Side-chain changes in a minibinder against a DUF3806 domain

The starting design is a 69-residue minibinder with three helices, and the modelling finds no dependable way for it to sit on its target, a bacterial DUF3806 domain-containing protein. Every structure and every effect on binding described here is computed, not measured.

Target sequence: MNQWEALASDFADRVAEMTGQHLDFTLASLAILDDLLDEWLHLSQVYGSERPDDLSRLVLPLVSYVGETLRHAYGGTWIERPSGPVLCIAQTIELDLRPLVQATLAQQHPPAFARLAAALDRELEDRLGE

Starting binder: KIMSKEEMEKQFLKIVKILIEEFKKKGKDKEFVKSLEDLLYNYENSKDKKEKKRILKFLALKVIIALSD

The two are predicted to dock like this:
């Protein structure tokens, strides 16, 4: 088990233990993750988290879980770049998930990892059709 | 054997209380500990079932963050 898979499994286990929601590394689970994140971000606003950096601790767990889910679905490898780790999907698409996760946690857009997967499906289907 | 919803909530709250005591022993992160204590106090004193459920969900988030380092 690589370090990304271990971190993602730990996160999924904690989510199941604390919430009862099962993150099973399927593409369908990304919709579950989006709903959880949407609820968590709303609750953070309502109760006024006094420490915005609490959510930053979720960056690597989320990158790991989303990345491993995509890697399970499409095949791929993690690549170390000078800027940090990047996921290469289906030998053709490089994804830097960190900015996307960071923007989501900063509420710059709603959680949309299920839409990311749908977009990847369309991109891969288009490339195969050529 | 399936635990009831009430039994699961009691086990979860027990975990939260254990985490609070562990953080106090280590002298770590007093503001985080206080936020957990305040939420737990609000949970125990709330008469609104919807508010109690929201507090439990937010406590779950805090625990997941605390365990994620």
């Amino acid at each position: 088990m690589n370090q990304w898979e271990a971190l993602a499994s730990d996160f999924a286990d904690r989510v199941a233990e604390m919430t009862g929601q099962h993150l099973d590394f399927t593409l369908a689970s990304l919709a579950i993750l989006d709903d959880l994140l949407d609820e968590w971000l709303h609750l953070s606003q309502v109760y006024g988290s006094e420490r915005p950096d609490d959510l930053s601790r979720l960056v690597l767990p989320l990158v790991s879980y989303v990345g491993e889910t995509l890697r399970h679905a499409y095949g791929g490898t993690w690549i170390e770049r000078p800027s940090g780790p990047v996921l290469c999907i289906a030998q053709t698409i490089e994804l830097d998930l960190r900015p996307l996760v960071q923007a989501t946690l900063a509420q710059q857009h709603p959680p949309a990892f299920a839409r990311l997967a749908a977009a990847l499906d369309r991109e891969l289907e288009d490339r195969l059709g050529e | 054997k399936i635990m009831s919803k009430e039994e699961m909530e009691k086990q979860f709250l027990k975990i939260v209380k254990i985490l609070i005591e562990e953080f106090k022993k280590k002298g770590k992160d007093k503001e985080f500990v206080k936020s957990l204590e305040d939420l737990l106090y609000n949970y125990e004193n709330s008469k609104d079932k919807k508010e109690k459920k929201r507090i439990l969900k937010f406590l779950a988030l805090k625990v997941i963050i605390a365990l994620s380092d």

Each mutant is built on the running best, initially the starting design, and compared with it. Changes always refer to the binder.

1. For the binder carrying L61->Y, predicted association with the target is on par with the running best. Exchanging this helix 3 leucine for a hydroxyl-bearing ring leaves the placement as uncertain as before, and the change is not kept.

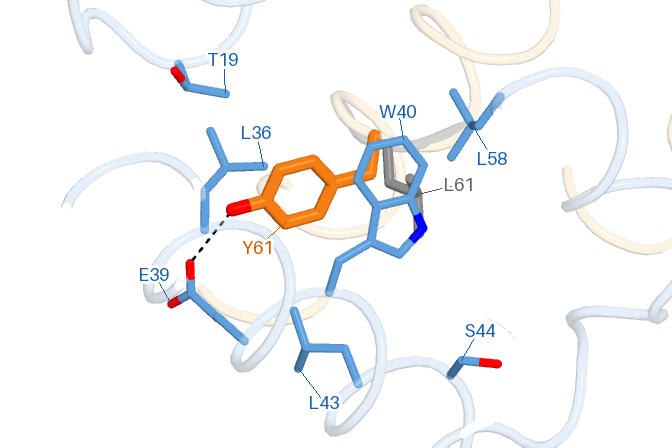
L61->Y near target W40, L43 and L58, with the old side chain gray, the new one orange and target residues blue. Each close-up shows one of several predicted models, with close polar atoms joined by dashes; only those that persist from model to model count as bonds in the text.

2. Mutant E31->N gives predicted affinity parity. Removing this negative charge from helix 2 leaves an asparagine that only grazes target R51. E31 stays.

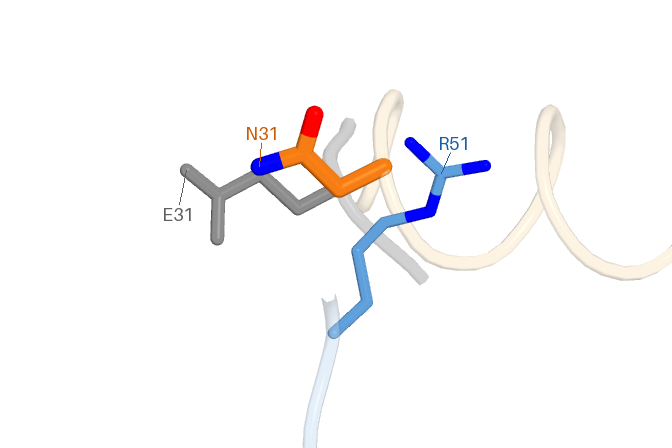
E31->N beside target R51.

3. The predicted consequence of D29->E + E31->L + L61->D is weakened binding. The changes lengthen a loop acid, make a helix 2 position hydrophobic and put a charge on helix 3. With no reliable placement before or after, contacts cannot assign the blame, and all three are dropped.

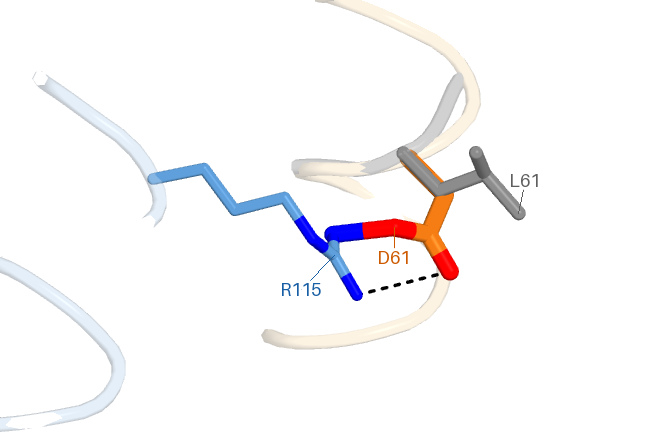
L61->D with target R115, the old binder laid onto the new pose.

4. With I65->Y in place, the binder is predicted to underperform the running best. A bulky ring may suit this spot late in helix 3 less well than a compact branched chain, but neither version settles on the target, so that remains a guess.

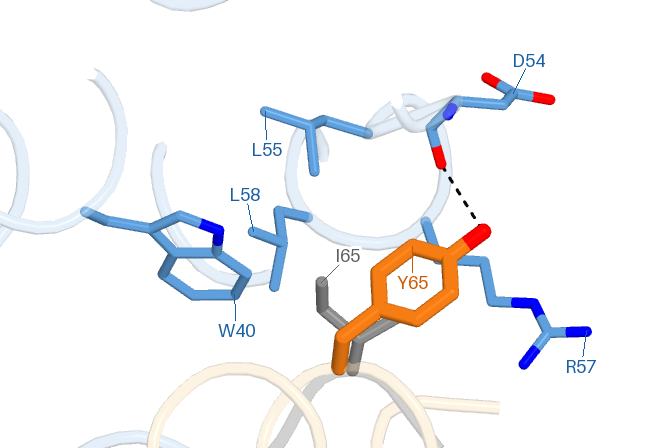
I65->Y near target W40, D54, R57 and L58.

5. As far as predicted binding goes, L61->F is beneficial. The binder now takes a defined position, with F61 against target W40, L55 and L58. A nonpolar ring plausibly fills this hydrophobic patch better than leucine. Since tyrosine brought no gain, its hydroxyl is probably unwelcome here. This mutant becomes the running best.

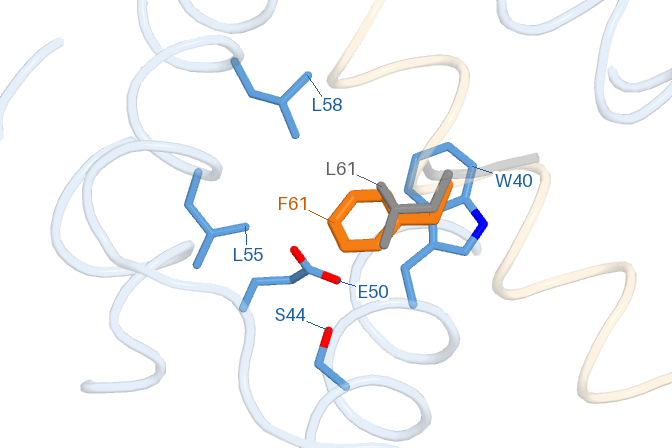
L61->F among target W40, L55 and L58.

6. For this binder, E51->R hinders predicted binding. Either side chain at this helix 3 position merely brushes target Y47, and the losses lie elsewhere. Binder D29 loses its salt bridge to target R57, while binder R54 and K62 lose their packing against target Y47 and E50, respectively. Reversing a charge in a lysine-rich stretch may unsettle the helix or its placement. E51 stays.

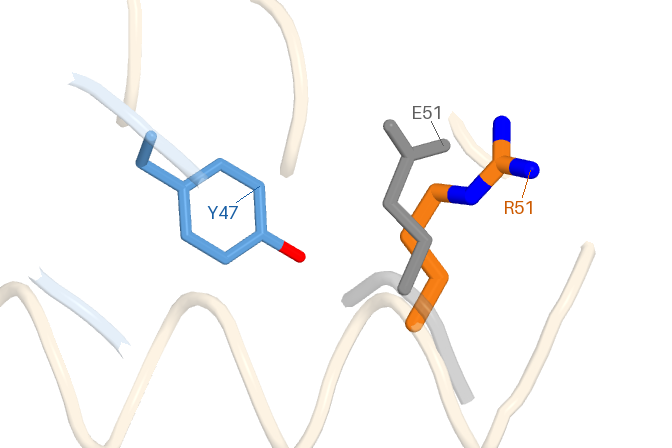
E51->R beside target Y47.

7. For the binder carrying F58->Y, modelled association is favored over the running best. The helix 3 phenylalanine lies against target L43, S44, Y47 and E50. Tyrosine keeps the first three contacts and forms hydrogen bonds to target E50 and the G48 backbone. Binder I15 also gains contact with target M18, although binder K62 loses its packing on target E50. Unlike position 61, this site appears to offer a hydroxyl polar partners. Y58 is carried forward.

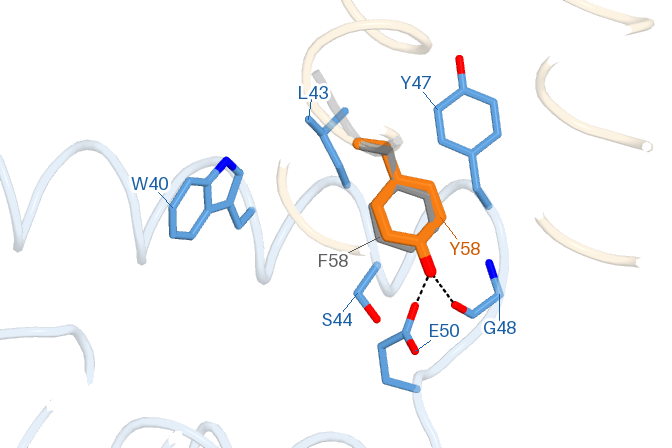
F58->Y with target L43, S44, Y47, G48 and E50.

8. Mutant K57->Y gives a predicted affinity loss. The helix 3 lysine rests against target E39 and forms a salt bridge with it. Tyrosine touches more of the target (L36, E39, W40 and L43) and adds a backbone hydrogen bond with W40, while binder L67 gains one with target R14. The charge pair is gone, however, and the extra contact apparently does not repay it. K57 stays.

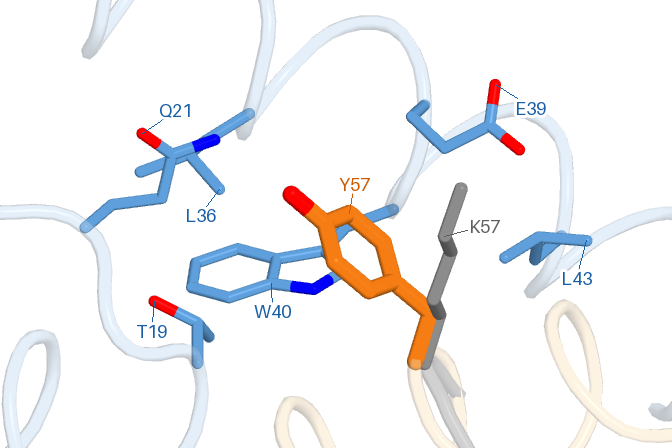
K57->Y with target L36, E39, W40 and L43.

9. The computed consequence of I65->E is weakened binding. Isoleucine contacts target E50, D54 and L58, whereas glutamate keeps only D54. Binder Y58 loses both hydrogen bonds and binder I15 leaves target M18, despite new packing by binder K57 and F61. An acid is probably a poor neighbor for both target carboxylates and a leucine. Together with the tyrosine result, this suggests a preference for a compact hydrophobic side chain, and I65 stays.

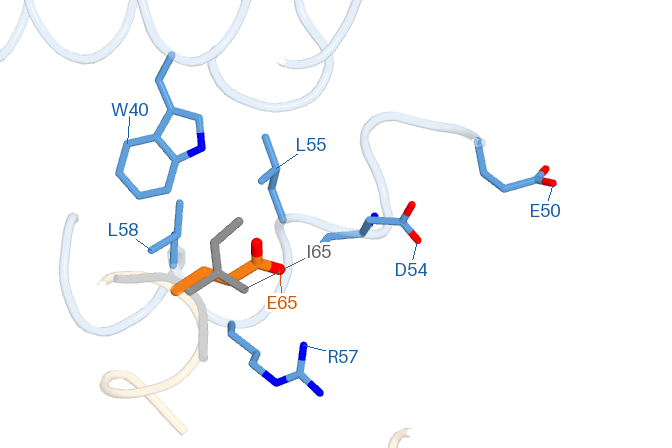
I65->E near target E50, D54 and L58.

10. With I15->L in place, the binder is predicted to match the running best. This helix 1 position trades contact with target M18 for contact with target E17. The two isomers seem about equally serviceable, and isoleucine is retained.

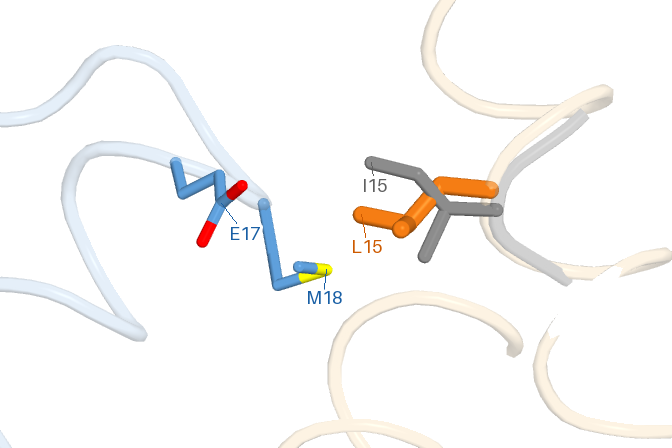
I15->L beside target E17 and M18.

11. As far as modelled binding goes, F12->M + S35->L + L67->Y is beneficial. On helix 1, methionine meets target M18 as phenylalanine did. On helix 2, neither serine nor leucine holds a lasting contact at this stage. On helix 3, tyrosine keeps leucine's packing against target R14 and adds a backbone hydrogen bond with it. Elsewhere, binder I15 gains target E17, binder Y58 swaps target G48 and E50 for packing and a hydrogen bond with D53, and binder K62 loses a salt bridge to target E50. No single change can be credited, and all three are carried forward.

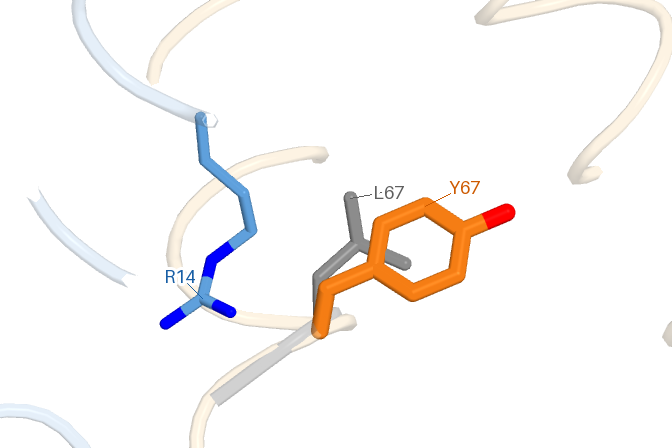
L67->Y beside target R14.

12. For this binder, Q11->R is predicted to be binding-neutral. The helix 1 glutamine scarcely reaches target E17, while arginine lies against it and forms a salt bridge. A charge pair near solvent may only just repay the cost of shedding water and ordering a long side chain. Q11 stays.

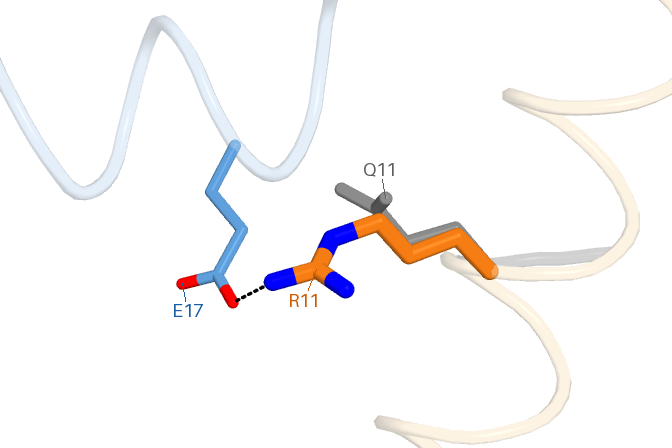
Q11->R beside target E17.

13. For the binder carrying E51->Y + Y58->L + V63->A, predicted association is strongly disfavored relative to the running best, and the binder no longer has a dependable placement. All three changes lie on helix 3. E51 only brushed target Y47, but Y58 covered target L43, S44, Y47 and D53, hydrogen-bonding to the last, and V63 touched target M18. Shrinking two interface side chains is a likely cause, though the effects cannot be separated. None is kept.

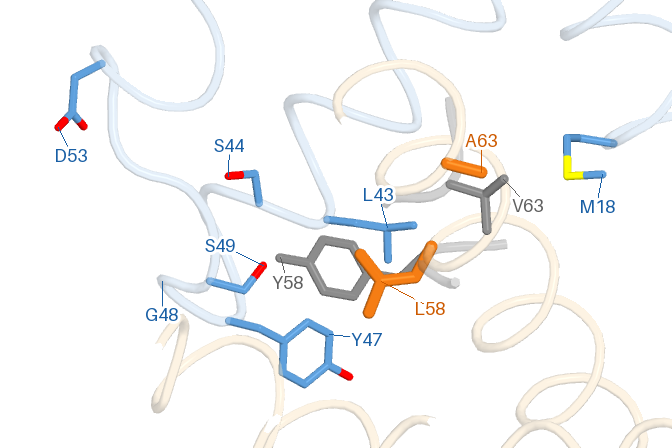
Y58->L + V63->A with target M18, L43, S44, Y47 and D53.

14. Mutant L36->M gives a predicted affinity gain. Neither side chain at this helix 2 position keeps hold of the target, so the contacts do not explain the result. Flexible methionine might improve packing among the binder's own helices. This mutant becomes the running best.

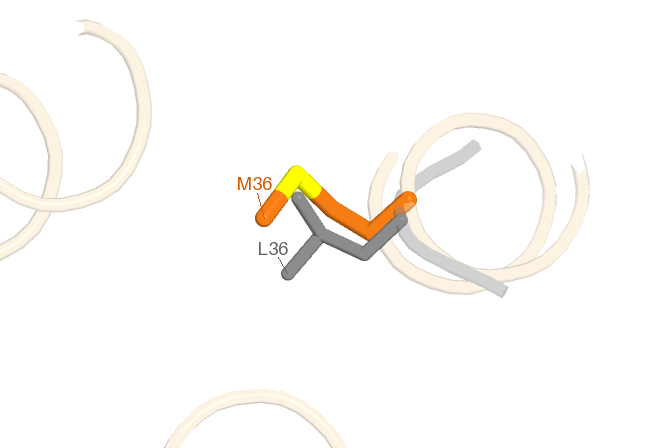
L36->M, with no target residue close enough to be drawn.

15. The expected consequence of N42->K is preserved binding. This helix 2 position has no persistent target contact in either form. A new hydrogen bond from binder Q11 to the backbone of target E17 brings no clear benefit, and N42 stays.

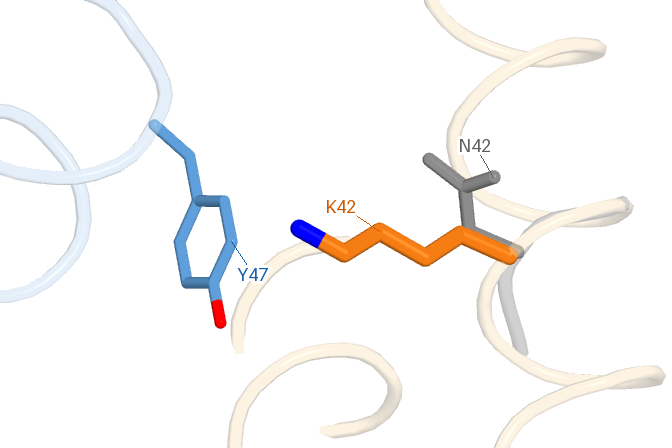
N42->K with target Y47.

16. With E21->K + A60->K + I65->E in place, the binder is predicted to fall far short of the running best. Position 21, on helix 1, stays clear of the target, and position 60, on helix 3, still touches target M18. I65 had contacted target D53, R57 and L58, with a backbone hydrogen bond to R57. Glutamate touches target L55, R57 and L58 without that bond. Binder I15 loses target E17 and M18, and binder Y58 loses its packing on target D53. New contacts, including a salt bridge from binder D29 to target R57, do not compensate. I65->E was unfavorable alone in an earlier background and probably contributes again. All three are dropped.

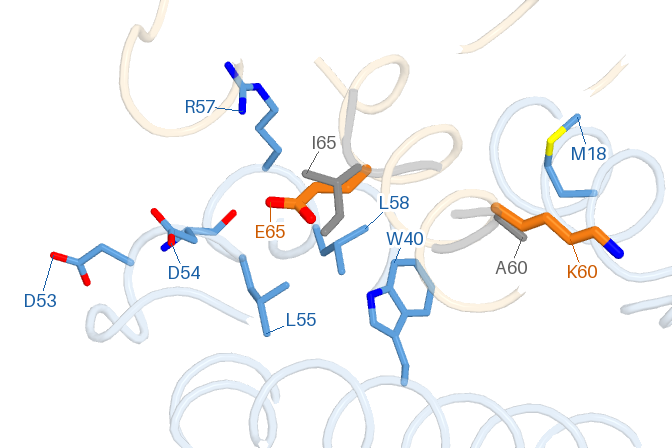
A60->K + I65->E with target M18, D53, L55, R57 and L58.

17. As far as predicted binding goes, A60->K is detrimental. Both side chains touch target M18, so the contacts alone do not show why. A long, charged chain probably fits against methionine less well than alanine's methyl group. This change may account for part of the previous mutant's larger loss. A60 stays.

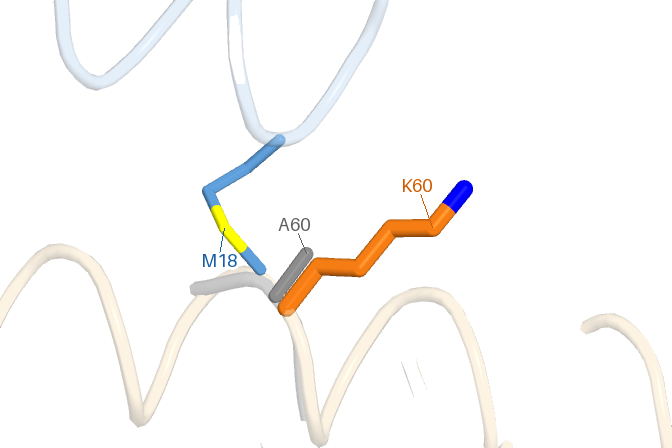
A60->K beside target M18.

The best design overall is mutant 14, which carries F12->M + S35->L + L36->M + F58->Y + L61->F + L67->Y. It is predicted to bind far better than the starting design, through a confidently modelled interface.

Final binder: KIMSKEEMEKQMLKIVKILIEEFKKKGKDKEFVKLMEDLLYNYENSKDKKEKKRILKYLAFKVIIAYSD

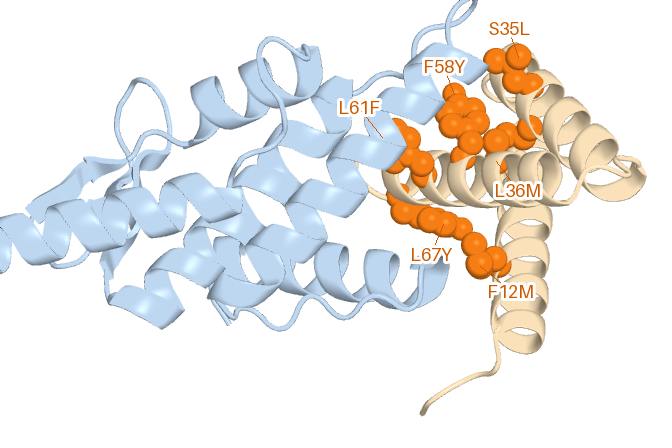
The final complex, with the target pale blue, the binder pale orange and side chains that differ from the start as orange spheres.

The predictions favor an interface carried by helix 3, with a hydrophobic center. Binder position 61 wants a nonpolar ring against target W40, L55 and L58, with I64 alongside on target F11, V15, M18 and W40. Position 58 favors tyrosine, whose ring lies along target L43, S44 and Y47 and which hydrogen-bonds to target D53. Position 65 favors a compact hydrophobe next to target L58. Binder M12, I15, A60 and V63 surround target M18, with alanine preferred to lysine at 60.

Around this center, the final model pairs binder K57, K62 and E31 with target E39, D53 and R51, respectively. Binder L35 also reaches target R51, R54 and I55 lie on target Y47, and Y67 and S68 meet target R14. Of the charge pairs, only that of K57 has support from a single substitution. Away from the interface, methionine is favored over leucine at binder position 36.

In the binder, the predictions argue against lysine at 60, glutamate or tyrosine at 65, tyrosine at 57, arginine at 51, and shrinking 58 and 63 together. They also caution that an extra contact or a peripheral salt bridge need not improve binding.